# Notebook: redesigning a minibinder against General stress protein 69

The target was General stress protein 69 from Bacteroidota, a name associated with the aldo-keto reductase family; the sequence used may be only one domain of it.

Target sequence: MKYKLFGSKTGLHASEIILGAANFGTRKGYGADAEESKKILTAYAEAGGNFIDISDVYQFGEAEEIVGNFLQGQRSNFIICSKYTRSSDPSPAISNFGNNRKSMRQAVEQSLKRLKTDYIDIYMPHYDDGVTPLEEIALGLQDLVREGKILYAGLTNFPAWKASAIASATKLTALQIEYNLLQRTADREHPDGKGIWSWCDDVLAAGWRTADRKI

The site combined several surfaces. A strand from Ile17 to Gly20 offered mostly greasy side chains, and a nearby helix added Ile40, Ala43 and Tyr44. The loop from Tyr30 to Asp33 exposed backbone, while Glu16, Asp33 and Glu36 brought negative charge. Trp199 and Leu204 lay in a separate helical region.

The binder was a 71-residue minibinder with two short strands, joined by a long loop, followed by two helices.

Starting design: MNIYTVPVKNFKNPKKPIGLSLPIPVSEEDKEKVKKLFEKMYEKQKKAKSPKEAIEIAIKLKEEIDKLLAQ

The two are predicted to dock like this:
């Protein structure tokens, strides 16, 4: 496993391979159960992996619970990146999702509980909700850094001009990661249909959104 | 920076792979070459017999991408 500094503004030594936890759990009726998820987490750690990418929405919070159980006795060995916006509740109340400060604080408290830790290394809105003012997002994340609930802030699935505007609006330049994770799921069928890895096709599509796609 | 997620075989549900993410700075010029390496890796992942083997395949893909981008 090779390691690099994560982003341009952190001293985090991250493994160059990040474990995505999107399919850890079965609450959505598919995915890896806790036993299989633990095998994958163990194999990743044994290979020298130290960076786990999660979200509160993954398996309605089960992904964070599975990772939280795995982290017991070894939390400090891993960089944990998690996200909010859509909630871990399958049917959230109107005031309990999105990028507003109320929903953000509820989401982080629930993520810390599921992860069984008092801090998250990197915390991000999972995507732009289209309605929350950019300054509100930036100030909310800065408050969480100051409180020690998160160490770094980032953005996921934001237009580049919005990401740049949020970075300029923040007063705490040492406390945020200036990157934008472009990670999407798109459903595609392979022509031959032989046990297609639809998640693999989504990765290809996410990597080449502005170029030709291959089926 | 583009983030590419590499599948890890879910042996209890092979149609729902687990992901490894690769934060790769890929130029428009290199995207098609990197895409071909991902396609080759996906075929290898279908044949993986353990989570450890699936992760080793992903590590090898990252090494191949690094060689490609370094020229």
């Amino acid at each position: 496993m090779k390691y690099k500094l994560f982003g341009s503004k952190t001293g985090l030594h991250a493994s160059e391979i990040i474990l995505g936890a999107a399919n850890f759990g079965t609450r959505k009726g598919y995915g890896a159960d806790a036993e299989e998820s633990k095998k994958i987490l163990t194999a990743y750690a044994e290979a020298g992996g130290n960076f786990i990418d999660i979200s509160d929405v993954y398996q309605f919070g089960e992904a964070e619970e599975i990772v939280g159980n795995f982290l017991q006795g070894q939390r400090s060995n891993f960089i944990i990146c998690s996200k909010y916006t859509r909630s871990s509740d399958p049917s959230p109340a109107i005031s309990n999702f999105g990028n507003n400060r109320k929903s953000m604080r509820q989401a982080v408290e629930q993520s810390l509980k599921r992860l069984k830790t008092d801090y998250i290394d990197i915390y991000m809105p999972h995507y732009d909700d289209g309605v929350t003012p950019l300054e509100e997002i930036a100030l909310g994340l800065q408050d969480l850094v100051r409180e020690g609930k998160i160490l770094y802030a980032g953005l996921t699935n934001f237009p580049a001009w919005k990401a740049s505007a949020i970075a300029s609006a923040t007063k705490l330049t040492a406390l945020q990661i200036e990157y934008n994770l472009l990670q999407r799921t798109a459903d595609r069928e392979h022509p031959d249909g032989k046990g297609i890895w639809s998640w693999c096709d989504d990765v290809l599509a996410a990597g080449w959104r502005t170029a030709d796609r291959k089926i | 920076m583009n983030i590419y997620t590499v599948p890890v075989k879910n042996f209890k549900n092979p149609k729902k792979p687990i992901g490894l993410s690769l934060p790769i700075p890929v130029s428009e010029e290199d995207k098609e070459k990197v895409k071909k390496l991902f396609e080759k890796m996906y075929e290898k992942q279908k044949k993986a017999k353990s989570p450890k083997e699936a992760i080793e395949i992903a590590i090898k893909l990252k090494e191949e991408i690094d060689k490609l981008l370094a020229q």

All structures and binding outcomes below are computed, not measured: they are predictions from a structure prediction model, presumably reasonable guesses, and none was tested in an experiment. Each mutant was compared with the baseline, meaning the best design so far.

## 1. p.Gly19Trp

This mutation put a large aromatic side chain in the binder's second strand, where glycine had none. The mutant is expected to be a stronger binder, and it became the baseline. Residue 19 kept its backbone-to-backbone hydrogen bond with target Gly20. The indole gained no steady contact of its own, and binder Tyr4, Pro7 and Pro17 lost packing against target tryptophans as the pose shifted. The contacts therefore don't explain the gain.

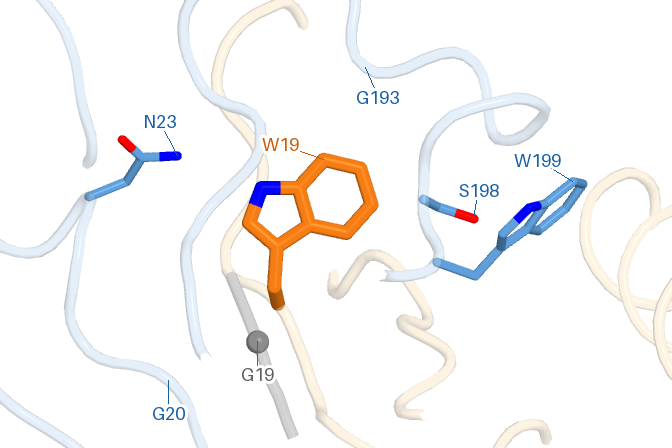
Close-up of p.Gly19Trp, with the new side chain in orange, the old residue in gray and target residues Gly20, Asn23, Gly193, Ser198 and Trp199 in blue. In every panel, a dashed line is a polar contact in that particular model; the discussion ignores those that don't recur across predictions.

## 2. p.Glu39Arg/Tyr42Gln/Lys62Asp

Two mutations fell in helix 1 and the third, at residue 62, in helix 2. Together they are predicted to be damaging, so the baseline stayed. Tyr42 had packed on target Gly193 and hydrogen-bonded to its backbone; Gln42 held neither contact. Lys62 had formed a salt bridge with target Glu16, whereas Asp62 placed a like charge nearby, a probable source of repulsion. Residue 39 had no steady contact before or after. The separate contributions can't be divided.

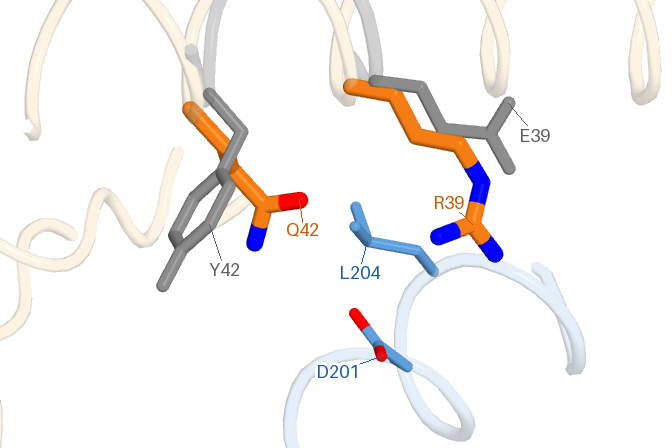
Close-up of p.Tyr42Gln and p.Glu39Arg, with the old binder laid onto the new pose and target residues Asp201 and Leu204 shown.

## 3. p.Tyr4Phe/Phe11Ile/Tyr42Met

These mutations touched strand 1, the long loop and helix 1. By the model, this mutant is less likely to bind, and it was set aside. Tyr4 and Phe11 had made only marginal contacts, with target Trp199 and Cys200 and with Glu36 respectively, and their replacements made none that lasted. Met42 packed on target Ile196 but gave up tyrosine's hydrogen bond to the Gly193 backbone. Losing that polar contact may have contributed, though the three changes were not separated.

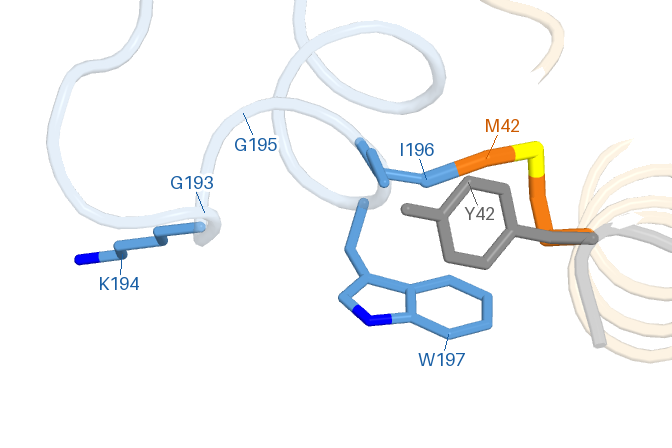
Close-up of p.Tyr42Met, with target residues Gly193, Lys194, Gly195, Ile196 and Trp197 shown.

## 4. p.Pro7Ile/Ile18Pro/Pro51Val

Here strand 1 lost a proline, strand 2 gained one, and Pro51 in helix 2 became valine. The mutant is expected to be a far weaker binder; the baseline was unchanged. Ile18 had packed on target Asn23, Phe24, Ala32 and Ile40, and Pro18 kept none of this. Val51 still packed on Ile40 and added Ala43, while residue 7 lacked steady contact throughout. The binder settled in a different pose. Proline fits poorly within a strand, which may be part of the reason.

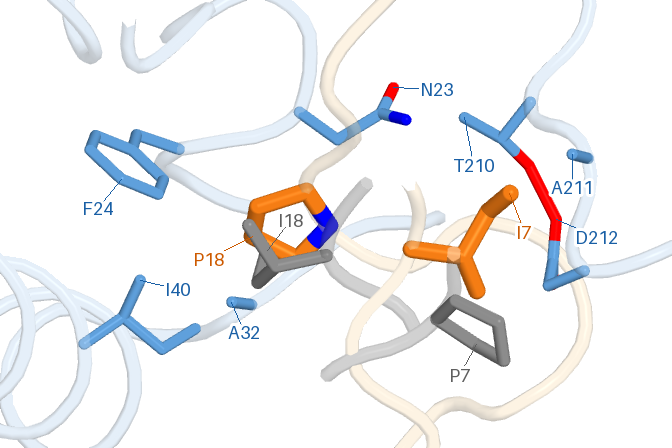
Close-up of p.Ile18Pro and p.Pro7Ile, with target residues Asn23, Phe24, Ala32, Ile40, Thr210, Ala211 and Asp212 shown.

## 5. p.Ile3Pro

This single mutation was in the loop near the binder's N-terminus. It is predicted to be damaging, and it was not carried forward. Ile3 had only grazed target Asn180, and Pro3 only grazed Trp199. Neighboring Tyr4 even gained packing on Trp197. Nothing in these contacts accounts for the loss.

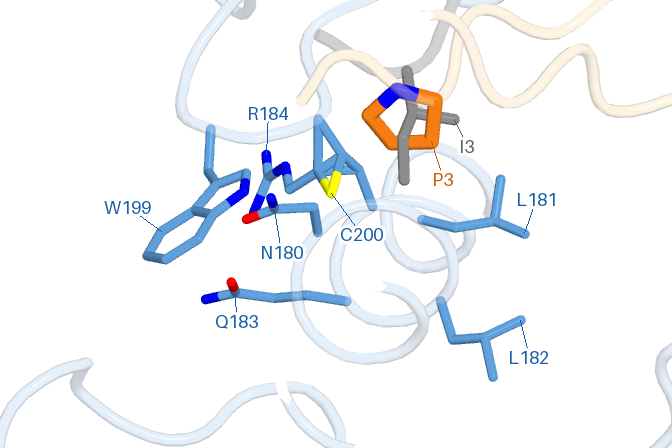
Close-up of p.Ile3Pro, with target residues Asn180, Leu181, Leu182, Gln183, Arg184, Trp199 and Cys200 shown.

## 6. p.Asn13Asp/Lys16Asn/Pro23Phe

Two mutations lay in the long loop, and the third sat just after strand 2. The combination is predicted to be advantageous and became the new baseline. Asn13 had made only slight contact with the target, while the Asp13 side chain hydrogen-bonded to the Gly31 backbone. Asn16 kept Lys16's packing on target Tyr30 but not on Gly31. Pro23 had touched Ile18; Phe23 packed on the target's Phe6, Glu16, Ile18 and Ile215 and paired with Glu16 through the backbone. A larger aromatic surface plausibly helped, but the gain belongs to the set.

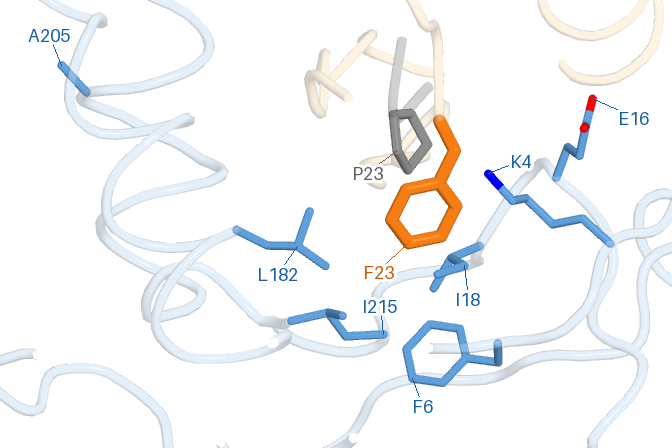
Close-up of p.Pro23Phe, with target residues Lys4, Phe6, Glu16, Ile18, Leu182, Ala205 and Ile215 shown.

## 7. p.Ile3Pro/Lys12Ser/Ile59Val

The proline at position 3 returned, now alongside a loop mutation and a trimmed side chain in helix 2. This mutant is more likely to bind, by the model, and replaced the baseline. Pro3 lost Ile3's packing on target Ile215. Ser12 gave up lysine's salt bridges with Asp33 and Glu35, but its side chain hydrogen-bonded to the Asp33 backbone and it still packed on Glu36. Val59 kept contact with Ile17 and lost Ala47. On balance the contacts don't explain the improvement, nor show which mutation mattered.

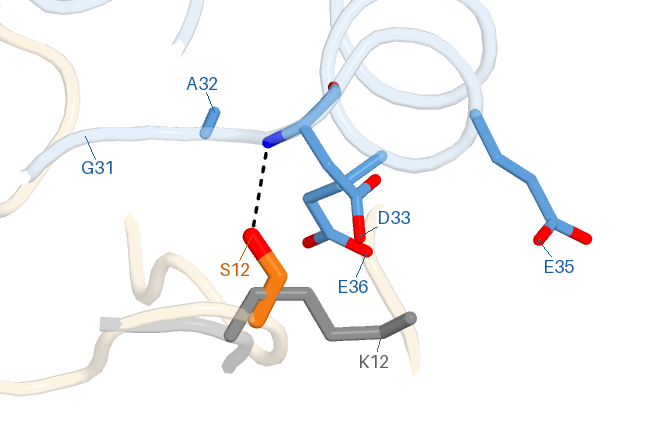
Close-up of p.Lys12Ser, with target residues Gly31, Ala32, Asp33, Glu35 and Glu36 shown.

## 8. p.Lys9Tyr

Alone in the long loop, this mutation exchanged a flexible positive charge for an aromatic ring. It is predicted to be severely damaging, and the baseline stayed. Lys9 had made only light contact with target Glu36 and Ile40; Tyr9 found no steady partner. Ser12 also lost its hydrogen bond to the Asp33 backbone, although Tyr4 gained packing on Leu204. Loss of positive charge near Glu36 may have played a part, but such faint contacts leave the size of the effect largely unexplained.

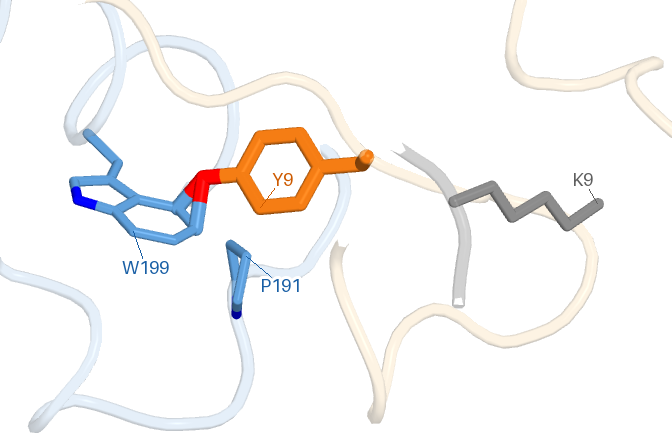
Close-up of p.Lys9Tyr, with the old binder laid onto the new pose and target residues Pro191 and Trp199 shown.

## 9. p.Phe11Met/Leu20Arg/Glu39Gln

The loop, strand 2 and helix 1 each received one mutation. The mutant is expected to be a much weaker binder and was dropped. Phe11 had packed on target Glu36 and hydrogen-bonded to it through the binder's backbone; Met11 did neither. Leu20 had packed on Ile17 and Leu19, but in the new, different pose Arg20 instead made a backbone hydrogen bond to Asp202. Residue 39 was without steady contact in both. A charged side chain likely suits that greasy strand poorly, though Leu20 was not tested alone.

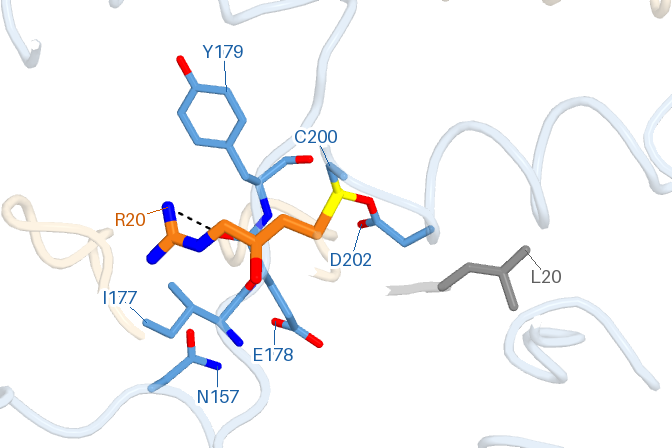
Close-up of p.Leu20Arg, with the old binder laid onto the new pose and target residues Asn157, Ile177, Glu178, Tyr179, Cys200 and Asp202 shown.

## 10. p.Tyr4Val/Phe11Ser/Lys35Pro

Strand 1, the long loop and helix 1 were altered together. The model rates this mutant far less likely to bind, and the baseline held. Ser11 lost both the packing on target Glu36 and the backbone hydrogen bond to it. Asn10 and Ser12 nearby also lost their contacts with Ala32, Asp33 and Glu36. Val4 merely grazed Val203, and residue 35 touched nothing steadily before or after. Proline tends to disrupt a helix, so Pro35 may have done harm without any lost contact of its own.

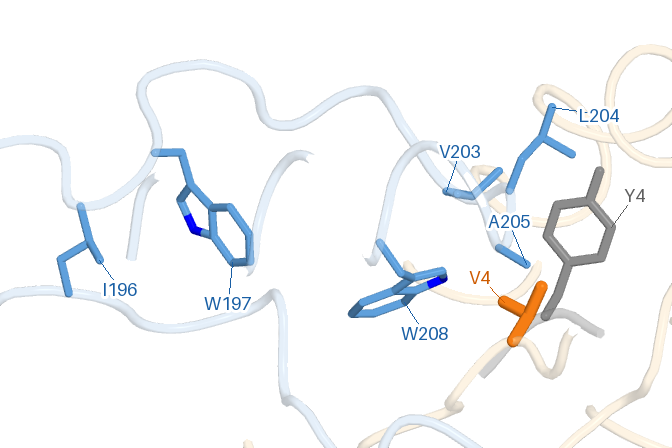
Close-up of p.Tyr4Val, with target residues Ile196, Trp197, Val203, Leu204, Ala205 and Trp208 shown.

## 11. p.Pro3Ile/Ile55Lys/Asp66Gln

One mutation reversed the proline near the N-terminus, and two changed helix 2. Together they are predicted to be highly damaging, so none was kept. In the baseline, Ile55 packed on target Ala43 and Tyr44, and Asp66 formed a salt bridge with Lys2 despite sitting near Glu16. Pro3 had no steady contact. The mutant's placement was too uncertain to read new contacts from. Putting a charge where Ile55 met a largely nonpolar patch is one plausible problem, but the set was never split.

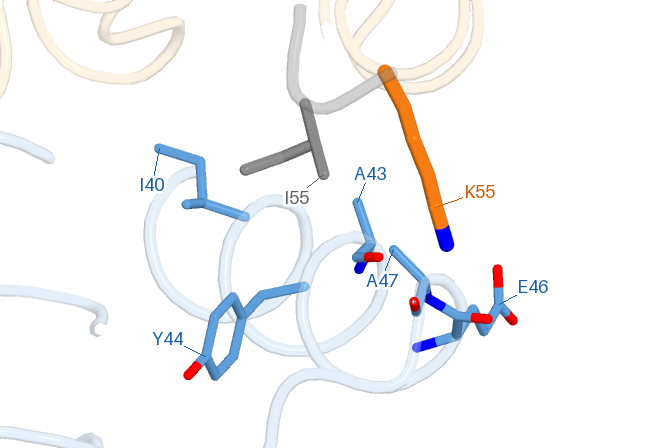
Close-up of p.Ile55Lys, with the mutant laid onto the earlier design's pose and target residues Ile40, Ala43, Tyr44, Glu46 and Ala47 shown.

## 12. p.Asp13Thr

This loop mutation removed a negative charge while keeping a polar side chain. The mutant is expected to be a weaker binder, and Asp13 remained in the baseline. Thr13 still hydrogen-bonded to the target's Gly31 backbone and packed on Tyr30, but lost aspartate's packing on Gly31. Next door, Ser12 lost its hydrogen bond to the Asp33 backbone. That neighboring loss may explain some of the decline.

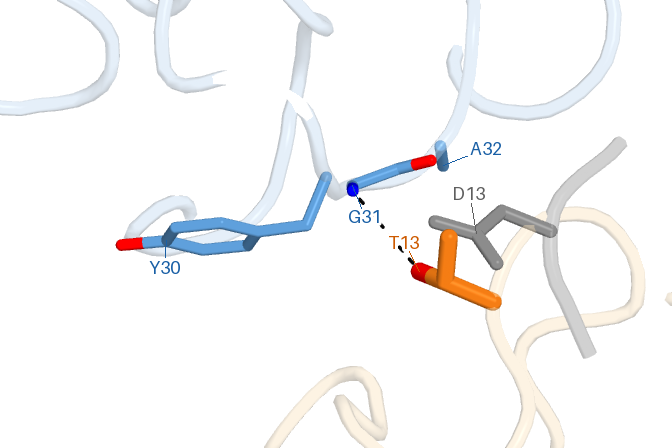
Close-up of p.Asp13Thr, with target residues Tyr30, Gly31 and Ala32 shown.

## 13. p.Val6Ser/Phe11Tyr/Lys15Glu

Strand 1 became more polar at residue 6, while the loop gained a hydroxyl at 11 and a reversed charge at 15. The model predicts a much weaker binder, and the baseline was retained. Tyr11 kept neither Phe11's packing on target Glu36 nor its backbone hydrogen bond. Ser12 and Asp13 also lost their hydrogen bonds to the Asp33 and Gly31 backbones. Residues 6 and 15 had no steady contacts in either design. The loop's grip weakened as a whole, but no single mutation can be blamed.

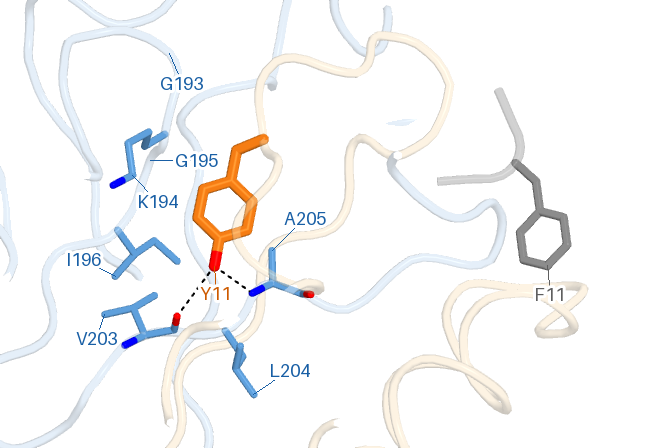
Close-up of p.Phe11Tyr, with the old binder laid onto the new pose and target residues Gly193, Lys194, Gly195, Ile196, Val203, Leu204 and Ala205 shown.

## 14. p.Tyr4Trp/Asn10Gly/Phe23Ile

This set enlarged a strand 1 aromatic, stripped a loop side chain and replaced the phenylalanine after strand 2. It is predicted to be strongly damaging and went no further. Trp4 only brushed target Ile196 and Trp197. Gly10 lost asparagine's packing on Ala32. Ile23 kept the backbone pairing with Glu16 and the packing on Ile18, but not the packing on Lys4 and Glu16. Phe11 and Ser12 lost contacts too. Smaller side chains at 10 and 23 probably covered less of the target.

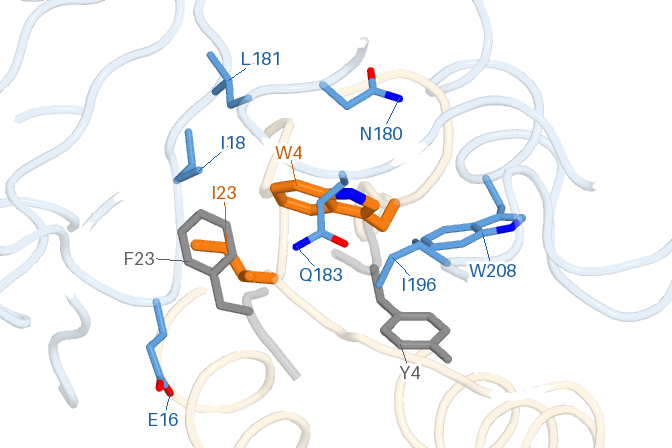
Close-up of p.Phe23Ile and p.Tyr4Trp, with target residues Glu16, Ile18, Asn180, Leu181, Gln183, Ile196 and Trp208 shown.

## 15. p.Tyr4Val/Asn16Gln/Glu39Val

The mutations were spread over strand 1, the long loop and helix 1. Together they are predicted to be tolerated, with binding about the same, and the baseline was left as it was. Gln16 kept asparagine's packing on target Tyr30 and added Gly31. Residues 4 and 39 lacked steady contacts before and after, which fits the lack of a clear effect.

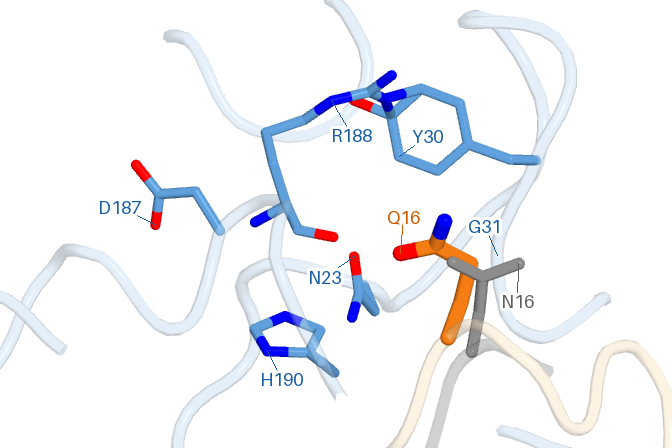
Close-up of p.Asn16Gln, with target residues Asn23, Tyr30, Gly31, Asp187, Arg188 and His190 shown.

## 16. p.Leu22Lys

A single mutation placed a positive charge near the end of strand 2. It is predicted to be severely damaging, and Leu22 stayed. Leucine had packed on target Ile17. For the mutant, the model could not settle on a reliable placement, so Lys22's contacts are unknown. A charged side chain facing a greasy isoleucine is a likely reason for the loss.

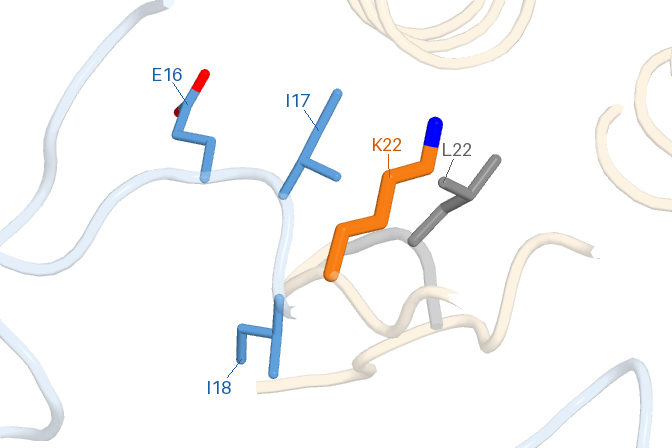
Close-up of p.Leu22Lys, with target residues Glu16, Ile17 and Ile18 shown.

## 17. p.Val6Met/Ser12Lys/Pro51Asn

Strand 1, the loop and helix 2 each changed, with lysine restored at position 12. The mutant is expected to be a far weaker binder, and the baseline survived. Lys12 regained salt bridges with target Asp33 and Glu35, but serine's hydrogen bond to the Asp33 backbone was gone. Asn51 kept packing on Ile40 and lost Lys39, while Phe23 lost its packing on Glu16. Residue 6 still had no steady contact. Recovered charge pairing evidently did not rescue this combination; the contacts do not show which mutation cost most.

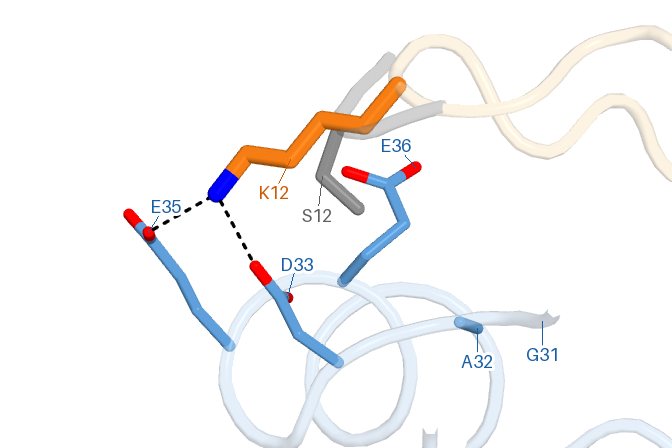
Close-up of p.Ser12Lys, with target residues Gly31, Ala32, Asp33, Glu35 and Glu36 shown.

## 18. p.Lys35Arg

This helix 1 mutation swapped one positively charged side chain for another. It is predicted to be tolerated, with no clear change in binding, and was not carried forward. Neither Lys35 nor Arg35 made steady contact with the target. Preserved charge and the absence of a contact to lose both fit the result.

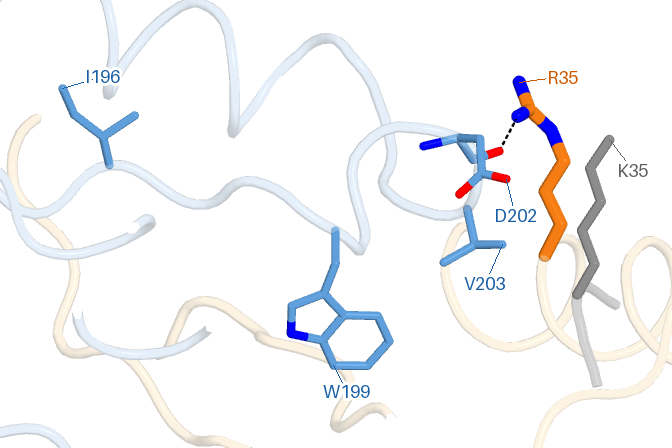
Close-up of p.Lys35Arg, with target residues Ile196, Trp199, Asp202 and Val203 shown.

## The resulting design

The best design overall was the baseline set by p.Ile3Pro/Lys12Ser/Ile59Val, which also carried p.Gly19Trp and p.Asn13Asp/Lys16Asn/Pro23Phe. It is predicted to be a far stronger binder than the starting design.

Final design: MNPYTVPVKNFSDPKNPIWLSLFIPVSEEDKEKVKKLFEKMYEKQKKAKSPKEAIEIAVKLKEEIDKLLAQ

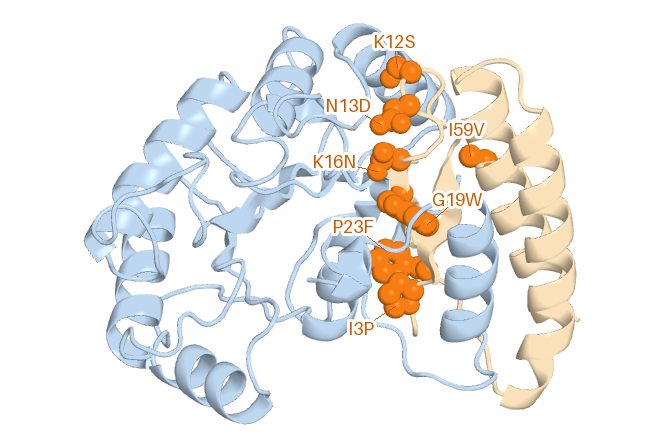
The whole final complex, with the target in pale blue, the binder in pale orange and the side chains that differ from the start as orange spheres.

## What this target wants from a binder

The predictions favor a greasy second strand against target Ile17 to Gly20. The clearest evidence is at binder position 22, where lysine alone was severely damaging. Leucine at 20 and isoleucine at 18 also look worth keeping, though their replacements were tested only in groups. Tryptophan at 19 helped by itself, for reasons the contacts leave open. At 23, phenylalanine arrived in a favorable set and isoleucine in an unfavorable one, so a broad aromatic is the better-supported choice.

The long loop wants small or polar side chains that reach the target's backbone around Gly31 and Asp33. Aspartate at 13 outperformed threonine in a direct comparison. Serine at 12 was favored over lysine only within larger sets. Position 16 appears more flexible, since glutamine was tolerated in place of asparagine. Phenylalanine at 11 is worth keeping: all its replacements appeared in weaker mutants, though never alone. Lysine at 9 also deserves protection, despite its faint contacts.

On helix 2, a nonpolar residue at 55 suits Ala43 and Tyr44, and a positive one at 62 suits Glu16; both lessons rest on grouped mutations. In helix 1, tyrosine at 42 looks preferable to glutamine or methionine, with the same doubt, while position 35 accepts arginine.

What to avoid, on these predictions, is charge against the greasy strand, negative charge at position 62 beside Glu16, and proline within strand 2 or helix 1, although the proline results also came from grouped mutations. Position 3 remains unsettled: proline was unfavorable alone in an earlier baseline, yet later formed part of a favorable set.